# Editing a minibinder against a Sigma-70 family sigma factor

The surface covered by this binder combined two hydrophobic helical patches, a loop and a scattering of charged side chains. It belonged to a Sigma-70 family RNA polymerase sigma factor from Cytophagales, and the binder was a 65-residue protein with three helices.

Target sequence: MPKQTPDIHEDESLIRAYQNSGDMQVVGVLFKKYMHLVYGVCLKYFKNKEESQDAVMQIFEKLTDKLQTQEVDNFKSWLYVLSKNHCLMQLRSVKYKNQQVTKDIDSTHVESDLLMHHNDEPLLEEDLQELEKCIEELQNEQKRCIELFYLENRSYKEVEEATNYDLKKVKSYIQNGKRNLKICMEKNSER

Starting binder: MSRIRRFRRSPGPTREDIIYYYNMLILLFSILMDDSGDEPTERSERLMIMLLKLAIRLRRRKFRR

Backbone model:
């Protein structure tokens, strides 16, 4: 008995609302429910955080376009297939295997209004400042691995090389570091 | 103290500042969306929407105009 059956009404409602309005916040809600699935799929195939993050964004763009024109019976399954197919196509591309540089990211001036014109930005800044504080409070090994993996976009293997921790320890430090960050953020939150 | 100091200042953030901000948002989202099933929904939803809007704007569609 999948628990998703009671939620199928919610997914269908969100899809219909998006089709009627084009509101990105509506499809964002729907995508949020399953983003762990999408990111997990991407990380499984690319084994690289930066490439996985890029793939998640590309999949979201495909999702917003395809939902405008397609009937979807089971959104979770449909999204899984969309994500898997996207990753497989990227892995088969000669561009992925042989290319080192992307041509369309050469401009460095990004308008500050991309990030600063919404009400959510000040609240998010406070969360990010708190996250910075929590990172500083991590055990040294955890902090180093989190910084390399997330902030410097290194692969697990690159973190292993930079730290001389074996791969199993790198993964453990990252996972335990994330758990400790969550605890720290929750304690500093006014819940 | 805070490393998010230049994000709102003139002459505005560099590409490196934006990447740092984005990576911090990814880390924050990863923490909030833990598969343990007890993550806050409302904050995580706003984070995801912000990440997607930012990613779309940083990609060629908004960046190139």
């Amino acid at each position: 008995m999948p628990k998703q059956t009671p939620d199928i009404h919610e997914d269908e409602s969100l899809i219909r609302a998006y089709q009627n309005s084009g509101d990105m916040q509506v499809v964002g809600v729907l995508f949020k429910k399953y983003m762990h699935l999408v990111y997990g799929v991407c990380l499984k195939y690319f084994k690289n955080k930066e490439e996985s993050q890029d793939a998640v964004m590309q999949i979201f763009e495909k999702l917003t376009d395809k939902l405008q024109t397609q009937e979807v019976d089971n959104f979770k399954s449909w999204l899984y297939v969309l994500s898997k197919n996207h990753c497989l196509m990227q892995l088969r591309s000669v561009k992925y295997k042989n290319q080192q540089v992307t041509k369309d990211i050469d401009s460095t001036h990004v308008e500050s209004d991309l990030l600063m014109h919404h009400n959510d930005e000040p609240l998010l800044e406070e969360d990010l400042q708190e996250l910075e504080k929590c990172i500083e409070e991590l055990q040294n090994e955890q902090k180093r691995c989190i910084e390399l993996f997330y902030l410097e976009n290194r692969s697990y293997k690159e973190v292993e090389e930079a730290t001389n921790y074996d791969l199993k320890k790198v993964k453990s430090y990252i996972q335990n570091g994330k758990r400790n960050l969550k605890i720290c953020m929750e304690k500093n939150s006014e819940r | 103290m805070s490393r998010i100091r230049r994000f709102r200042r003139s002459p505005g953030p560099t590409r490196e500042d934006i990447i740092y901000y984005y990576n911090m948002l990814i880390l924050l989202f990863s923490i909030l969306m833990d598969d343990s099933g007890d993550e806050p929904t409302e904050r995580s939803e706003r984070l995801m929407i912000m990440l997607l809007k930012l990613a779309i704007r940083l990609r060629r569609r908004k960046f190139r105009r």

At the start, binder helices 1 and 2 met the patch around target L128 and E132, with helix 2 also reaching target Y150. Helix 3 lay against the other patch, formed by target F31, M57 and F60.

Every structure and binding outcome here was computed, and none came from an experiment. A script chose the edits and applied them to the current lead, the best design up to that point.

## 1. I26F/A55R

After I26F/A55R, the predicted affinity for the target was much higher. Binder I26 had touched target Q53 and Y150. The larger phenylalanine kept both and reached target D54 and M57, spanning the two patches. On helix 3, R55 retained alanine's contact with target M57 and added a salt bridge to target E61.

Broader packing and charge pairing may both have helped, but they arrived together and the binder shifted position, so neither could be credited alone. This variant became the current lead.

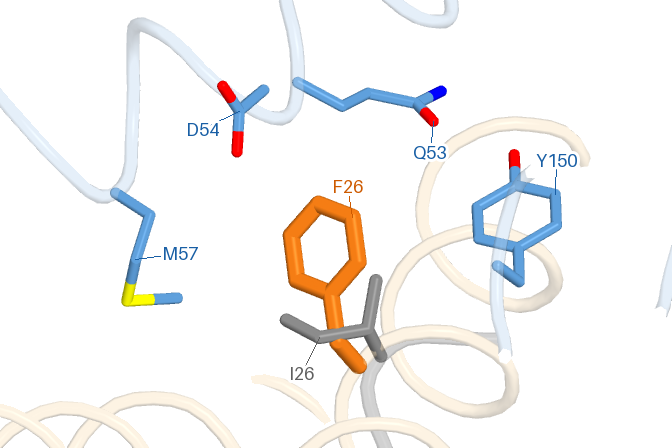
I26F beside target Q53, D54, M57 and Y150, with the old side chain gray, the new one orange and target residues blue. Each close-up shows one of several predicted models, with close polar atoms joined by dashes; only those that persist from model to model count as bonds in the text.

## 2. T14S/R15P/Y21M/L25A

Once T14S/R15P/Y21M/L25A was made, the modelled interaction stayed about as strong as in the current lead. Near the start of helix 2, S14 and P15 gave up a contact with target S107 and a hydrogen bond to the backbone of target D104. Further along, M21 only grazed target L128, while A25 kept that residue but lost target L124. The lost contacts appeared dispensable, but the edits were not kept.

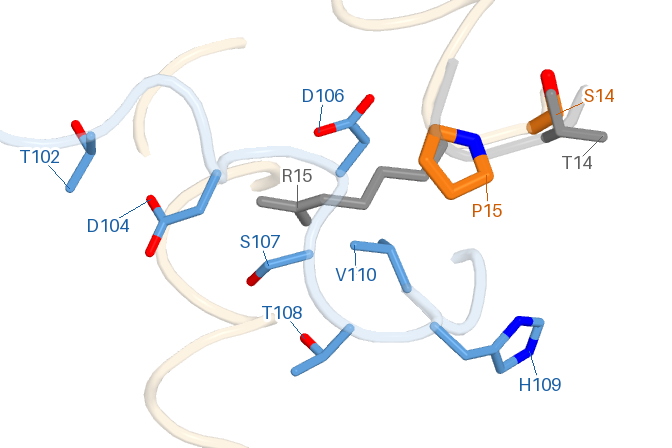
R15P and T14S near target D104, D106, S107 and V110.

## 3. S30A/I31V/M33E/L52V

Due to S30A/I31V/M33E/L52V, the predicted interaction was undermined. Lacking a hydroxyl, A30 on helix 2 lost serine's hydrogen bonds to target Q53, Y150 and K178. V31 no longer reached target K178, and E33 put a charge where methionine had rested against target M35, Y39 and Q53. The binder moved, and position 52 on helix 3 left the target F60 region for F46. Lost hydrogen bonds and lost packing were both plausible causes, and the variant was discarded.

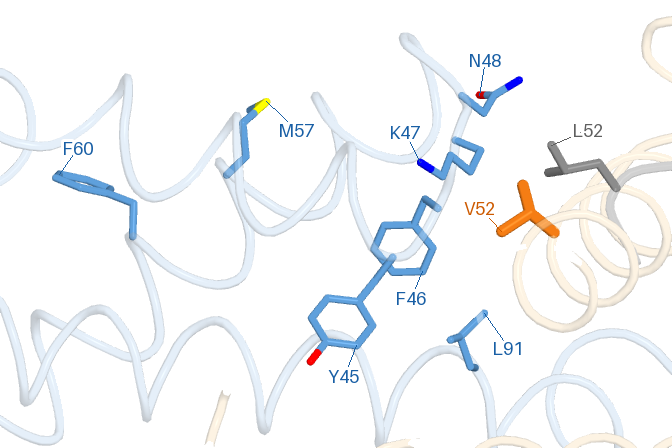
L52V with target F46, M57 and F60.

## 4. I19T/Y20V/R57I/R59H

Modelled engagement of the target by the I19T/Y20V/R57I/R59H variant persisted essentially unchanged. On helix 2, T19 and V20 made no stable contact, which removed tyrosine's hydrogen bond to target E132. On helix 3, I57 added target V110, and H59 exchanged salt bridges with target E61 and D65 for a hydrogen bond to E61. Either the losses mattered little or the gains offset them. The current lead was retained.

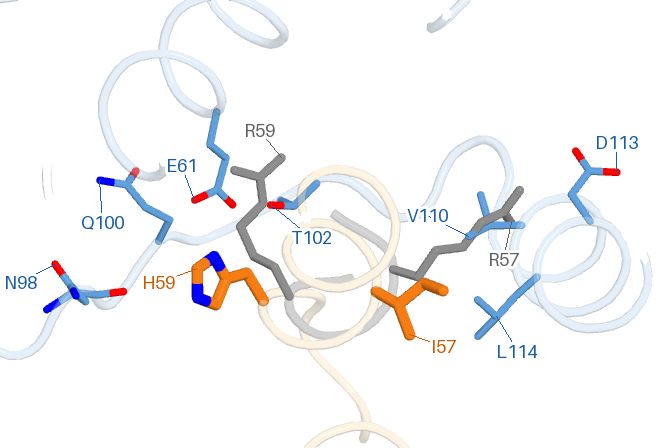
R59H and R57I with target E61, Q100, V110 and L114.

## 5. N23S/R43Y/L52W/R57N

The predicted effect of N23S/R43Y/L52W/R57N was unfavorable for binding. On helix 2, N23 had hydrogen-bonded to target N153 and the L151 backbone, whereas the shorter serine bonded to the target Y150 backbone. On helix 3, Y43 reduced a salt bridge with target D127 to a hydrogen bond, and N57 only brushed target L114. Bulky W52 kept target F60 and gained V27, but lost target M24, M57 and E61, suggesting a poorer fit. No single cause was isolated, and the edits were dropped.

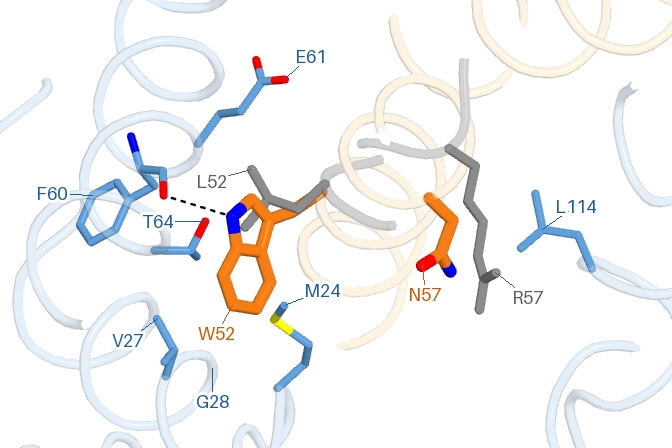
L52W and R57N with target M24, V27, F60, E61 and L114.

## 6. L27I/L51M/L52V/K53Q

Compared with the current lead, L27I/L51M/L52V/K53Q was predicted to enhance affinity. On helix 2, I27 stayed against target L131 and Y150 while trading target L181 for L151. On helix 3, M51 and Q53 kept their predecessors' partners, and the smaller V52 held target M24, F60 and E61 but released M57.

Nearby, binder M48 gained target M35 and binder I49 gained target F60, so the hydrophobic face may have settled more snugly. L52V had also appeared in the weaker variant 3, a reminder that a group's outcome need not describe each member. All four edits were carried forward in the new current lead.

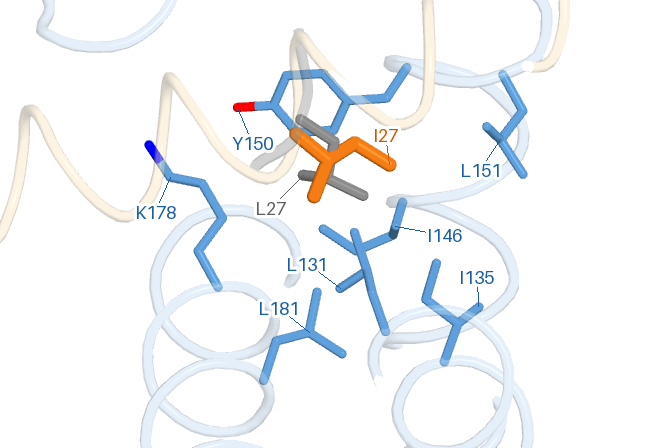
L27I among target L131, Y150, L151 and L181.

## 7. R5S/R15Y/N23V/R61N

After R5S/R15Y/N23V/R61N, the computed affinity was lower. V23 still lay against target Y150 and L151, but its nonpolar side chain could not hydrogen-bond to the L151 backbone. Binder S30 also lost its bond to target Y150. Y15 gave up a salt bridge with target D106, while positions 5 and 61 had little contact to lose. Since variant 2 had tolerated replacing R15, position 23 was the likelier cause. The edits were rejected.

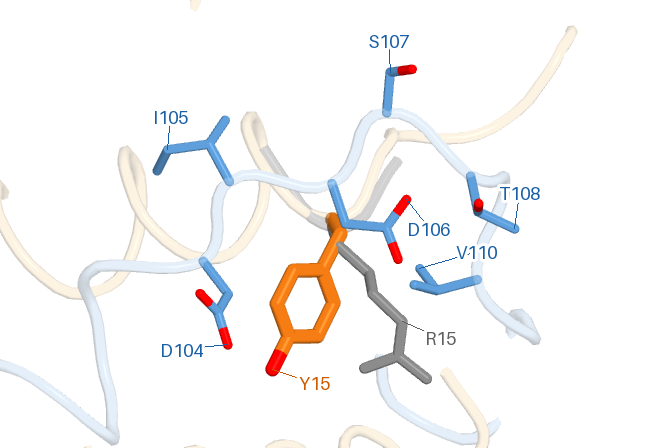
R15Y beside target D106, T108 and V110.

## 8. R5K/M33H/Q53V/R55H

Once R5K/M33H/Q53V/R55H was made, the modelled interaction was severely undermined. H33 lost methionine's packing against target M35, Y39 and Q53. H55, shorter than arginine and mostly uncharged, lost the salt bridge to target E61. The binder repositioned, with V53 meeting target L114 and L115 in place of target M24, while K5 remained peripheral. Loosening helices 2 and 3 together may explain the size of the drop. The current lead stood.

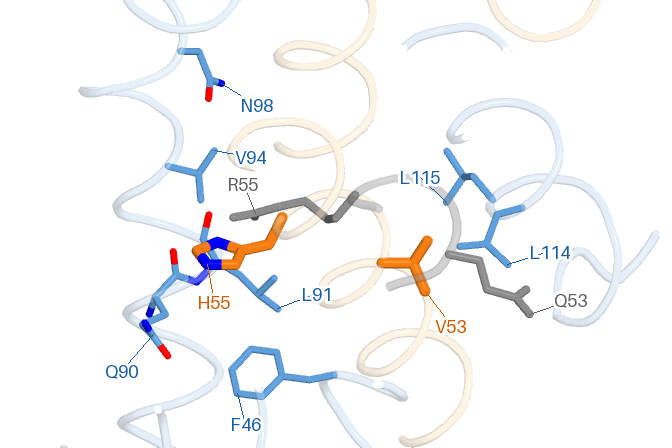
R55H and Q53V with target F46, N98, L114 and L115.

## 9. D35E/M50Y

With D35E/M50Y, the predicted interaction was essentially undisturbed. At the end of helix 2, E35 still touched target K182 but lost the salt bridge, and its negative charge remained near target E186. On helix 3, Y50 covered target N119 and L124 as methionine had, suggesting room for a ring but no reward for one. Neither edit was adopted.

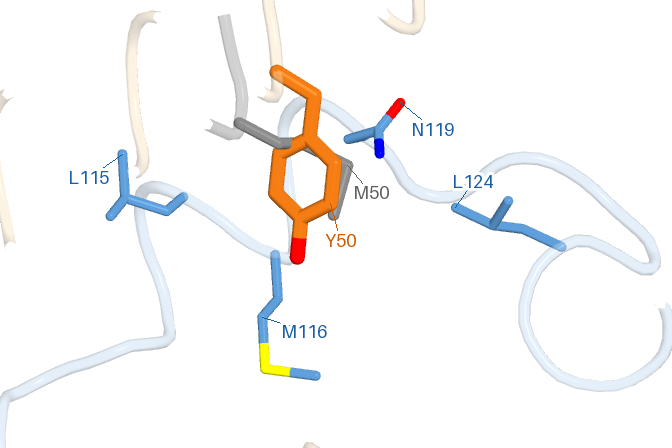
M50Y beside target L115, M116, N119 and L124.

## 10. F7T/N23H/I31V/Q53A

Predicted engagement of the target by the F7T/N23H/I31V/Q53A variant waned sharply. H23 hydrogen-bonded to the backbone of target Y150 instead of L151, as serine had in variant 5. The other local changes were mild: T7 lost a glancing contact, V31 added target K178, and A53 still touched target M24.

However, the binder shifted, and its S2 and R3 lost hydrogen bonds to target E132. The cost may therefore have extended well beyond the edited sites. The variant was set aside.

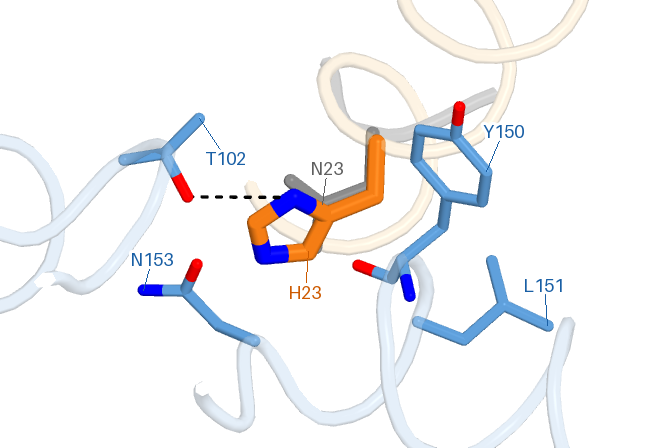
N23H with target Y150, L151 and N153.

## 11. R5A/M24I

The computed effect of R5A/M24I was about neutral for binding. Position 5 on helix 1 only skimmed the target with either side chain. On helix 2, the shorter, branched I24 lost target L131, E132 and I135, kept L151 and gained L128. New packing elsewhere, including binder L47 against target L124, may have compensated. The current lead was unchanged.

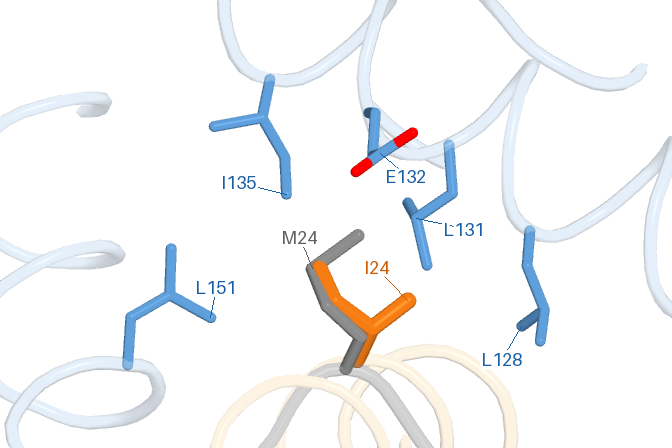
M24I among target L128, L131, E132, I135 and L151.

## 12. N23Q/F26T/F29L/E42A

Relative to the current lead, N23Q/F26T/F29L/E42A was predicted to reduce affinity. Q23 preserved the hydrogen bond to the target L151 backbone, and A42 lost only a marginal contact. In the middle of helix 2, however, T26 scarcely reached target Y150 and lost target Q53, D54 and M57. L29 left target M35 and M57 for Q53. Removing the two broad aromatic surfaces was the most plausible explanation, and the edits were not kept.

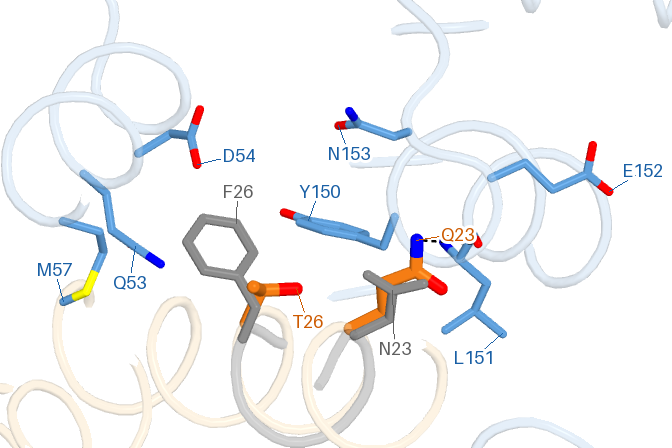
N23Q and F26T with target Q53, D54, M57, Y150 and L151.

## 13. S30P/L58I

After S30P/L58I, the expected affinity was far lower. P30 lost the hydrogen bonds to target Q53, Y150 and K178, and neighboring binder F26, I27 and F29 all lost some packing. I58 on helix 3 gained contact with target V101. Proline lacks both serine's hydroxyl and the backbone NH that supports a helix, so it probably did the damage, although it was not tested alone. The variant was discarded.

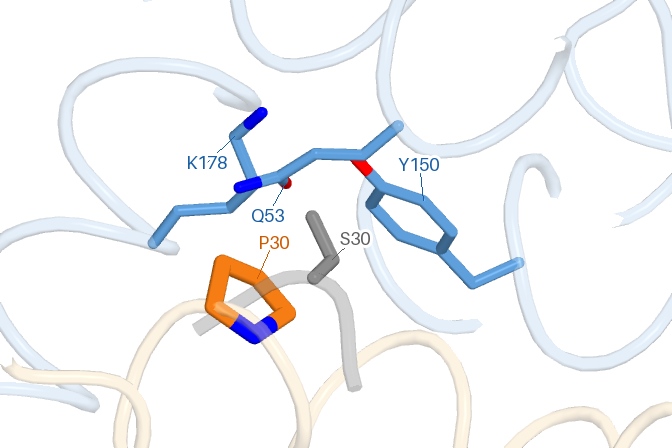
S30P facing target Q53, Y150 and K178.

## 14. I18Y/N23T/M33Q/R55H

Once I18Y/N23T/M33Q/R55H was made, the computed interaction was greatly weakened. Along helix 2, Y18 met target L114 instead of V110, T23 lost the bond to the target L151 backbone, and polar Q33 only grazed target M35 and H36. H55 touched target M57 but formed no salt bridge with E61, and the binder moved. The resemblance to variant 8 implicated positions 33 and 55 without separating them. The current lead was retained.

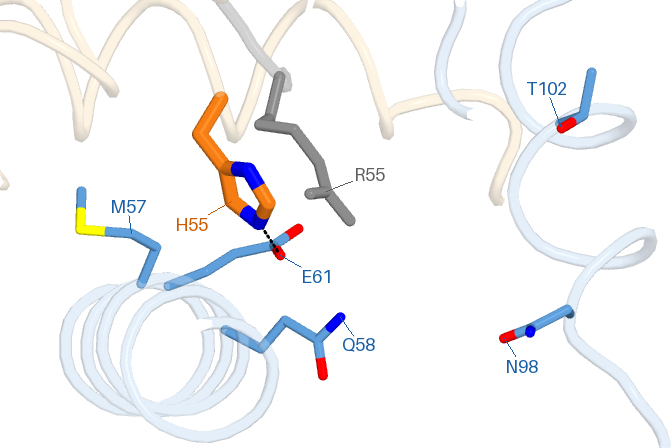
R55H near target M57, Q58 and E61.

## 15. R15N/Y20N/D34Q/I49W

Due to R15N/Y20N/D34Q/I49W, the modelled interaction was undermined. On helix 2, uncharged N15 and Q34 lost salt bridges to target D106 and K178, respectively, and N20 lost target E132 and L151. On helix 3, W49 traded target Q25 and F60 for V27 and F31, and the binder shifted. Replacements at positions 15 and 20 had been tolerated earlier, making the lost charge at 34 or the added bulk at 49 more suspect. The edits were rejected.

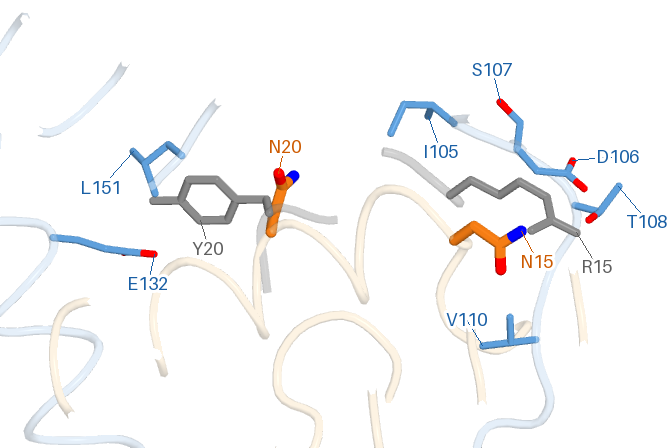
R15N and Y20N with target D106, V110, E132 and L151.

## The resulting design

The best design was variant 6, which carried I26F/L27I/L51M/L52V/K53Q/A55R relative to the start. It was predicted to bind far better than the starting binder, and its interface was modelled with confidence.

Final binder: MSRIRRFRRSPGPTREDIIYYYNMLFILFSILMDDSGDEPTERSERLMIMMVQLRIRLRRRKFRR

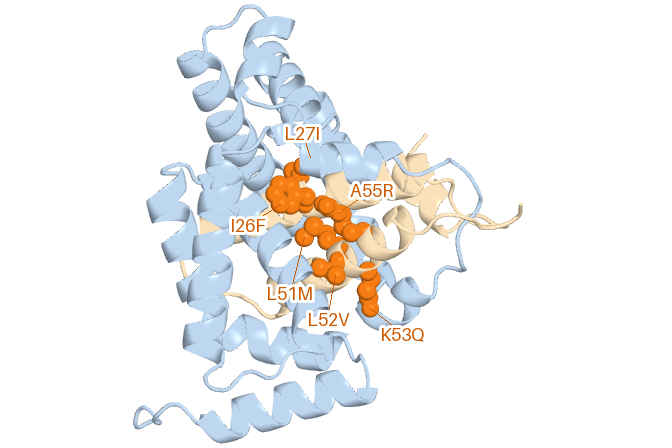
The whole final complex, with the target pale blue, the binder pale orange and side chains that differ from the start as orange spheres.

## What this target wants from a binder

The predictions favored a helix 2 that joined both target patches. Its packing came from aromatic F26 and F29 near target M57, aliphatic I27 against target L131 and Y150, and M33 against target M35 and Y39. Its polar anchors were S30, bonded to target Q53, Y150 and K178, and N23, bonded to the target L151 backbone, with acidic D34 beside target K178. On helix 3, they favored moderately sized hydrophobic residues at 49 and 52 around target F60, and a long, positive R55 paired with target E61.

Because edits came in groups, these assignments remained inferences. Binder positions 5, 14, 15, 19, 20, 21, 24, 25, 35, 50, 57 and 59 each accepted a replacement in a variant with little predicted change, whereas every variant that replaced N23, S30 or M33 fared worse. The predictions argued for keeping those three residues and the rings at 26 and 29, and for avoiding proline at 30, histidine at 55 and tryptophan at 49 or 52.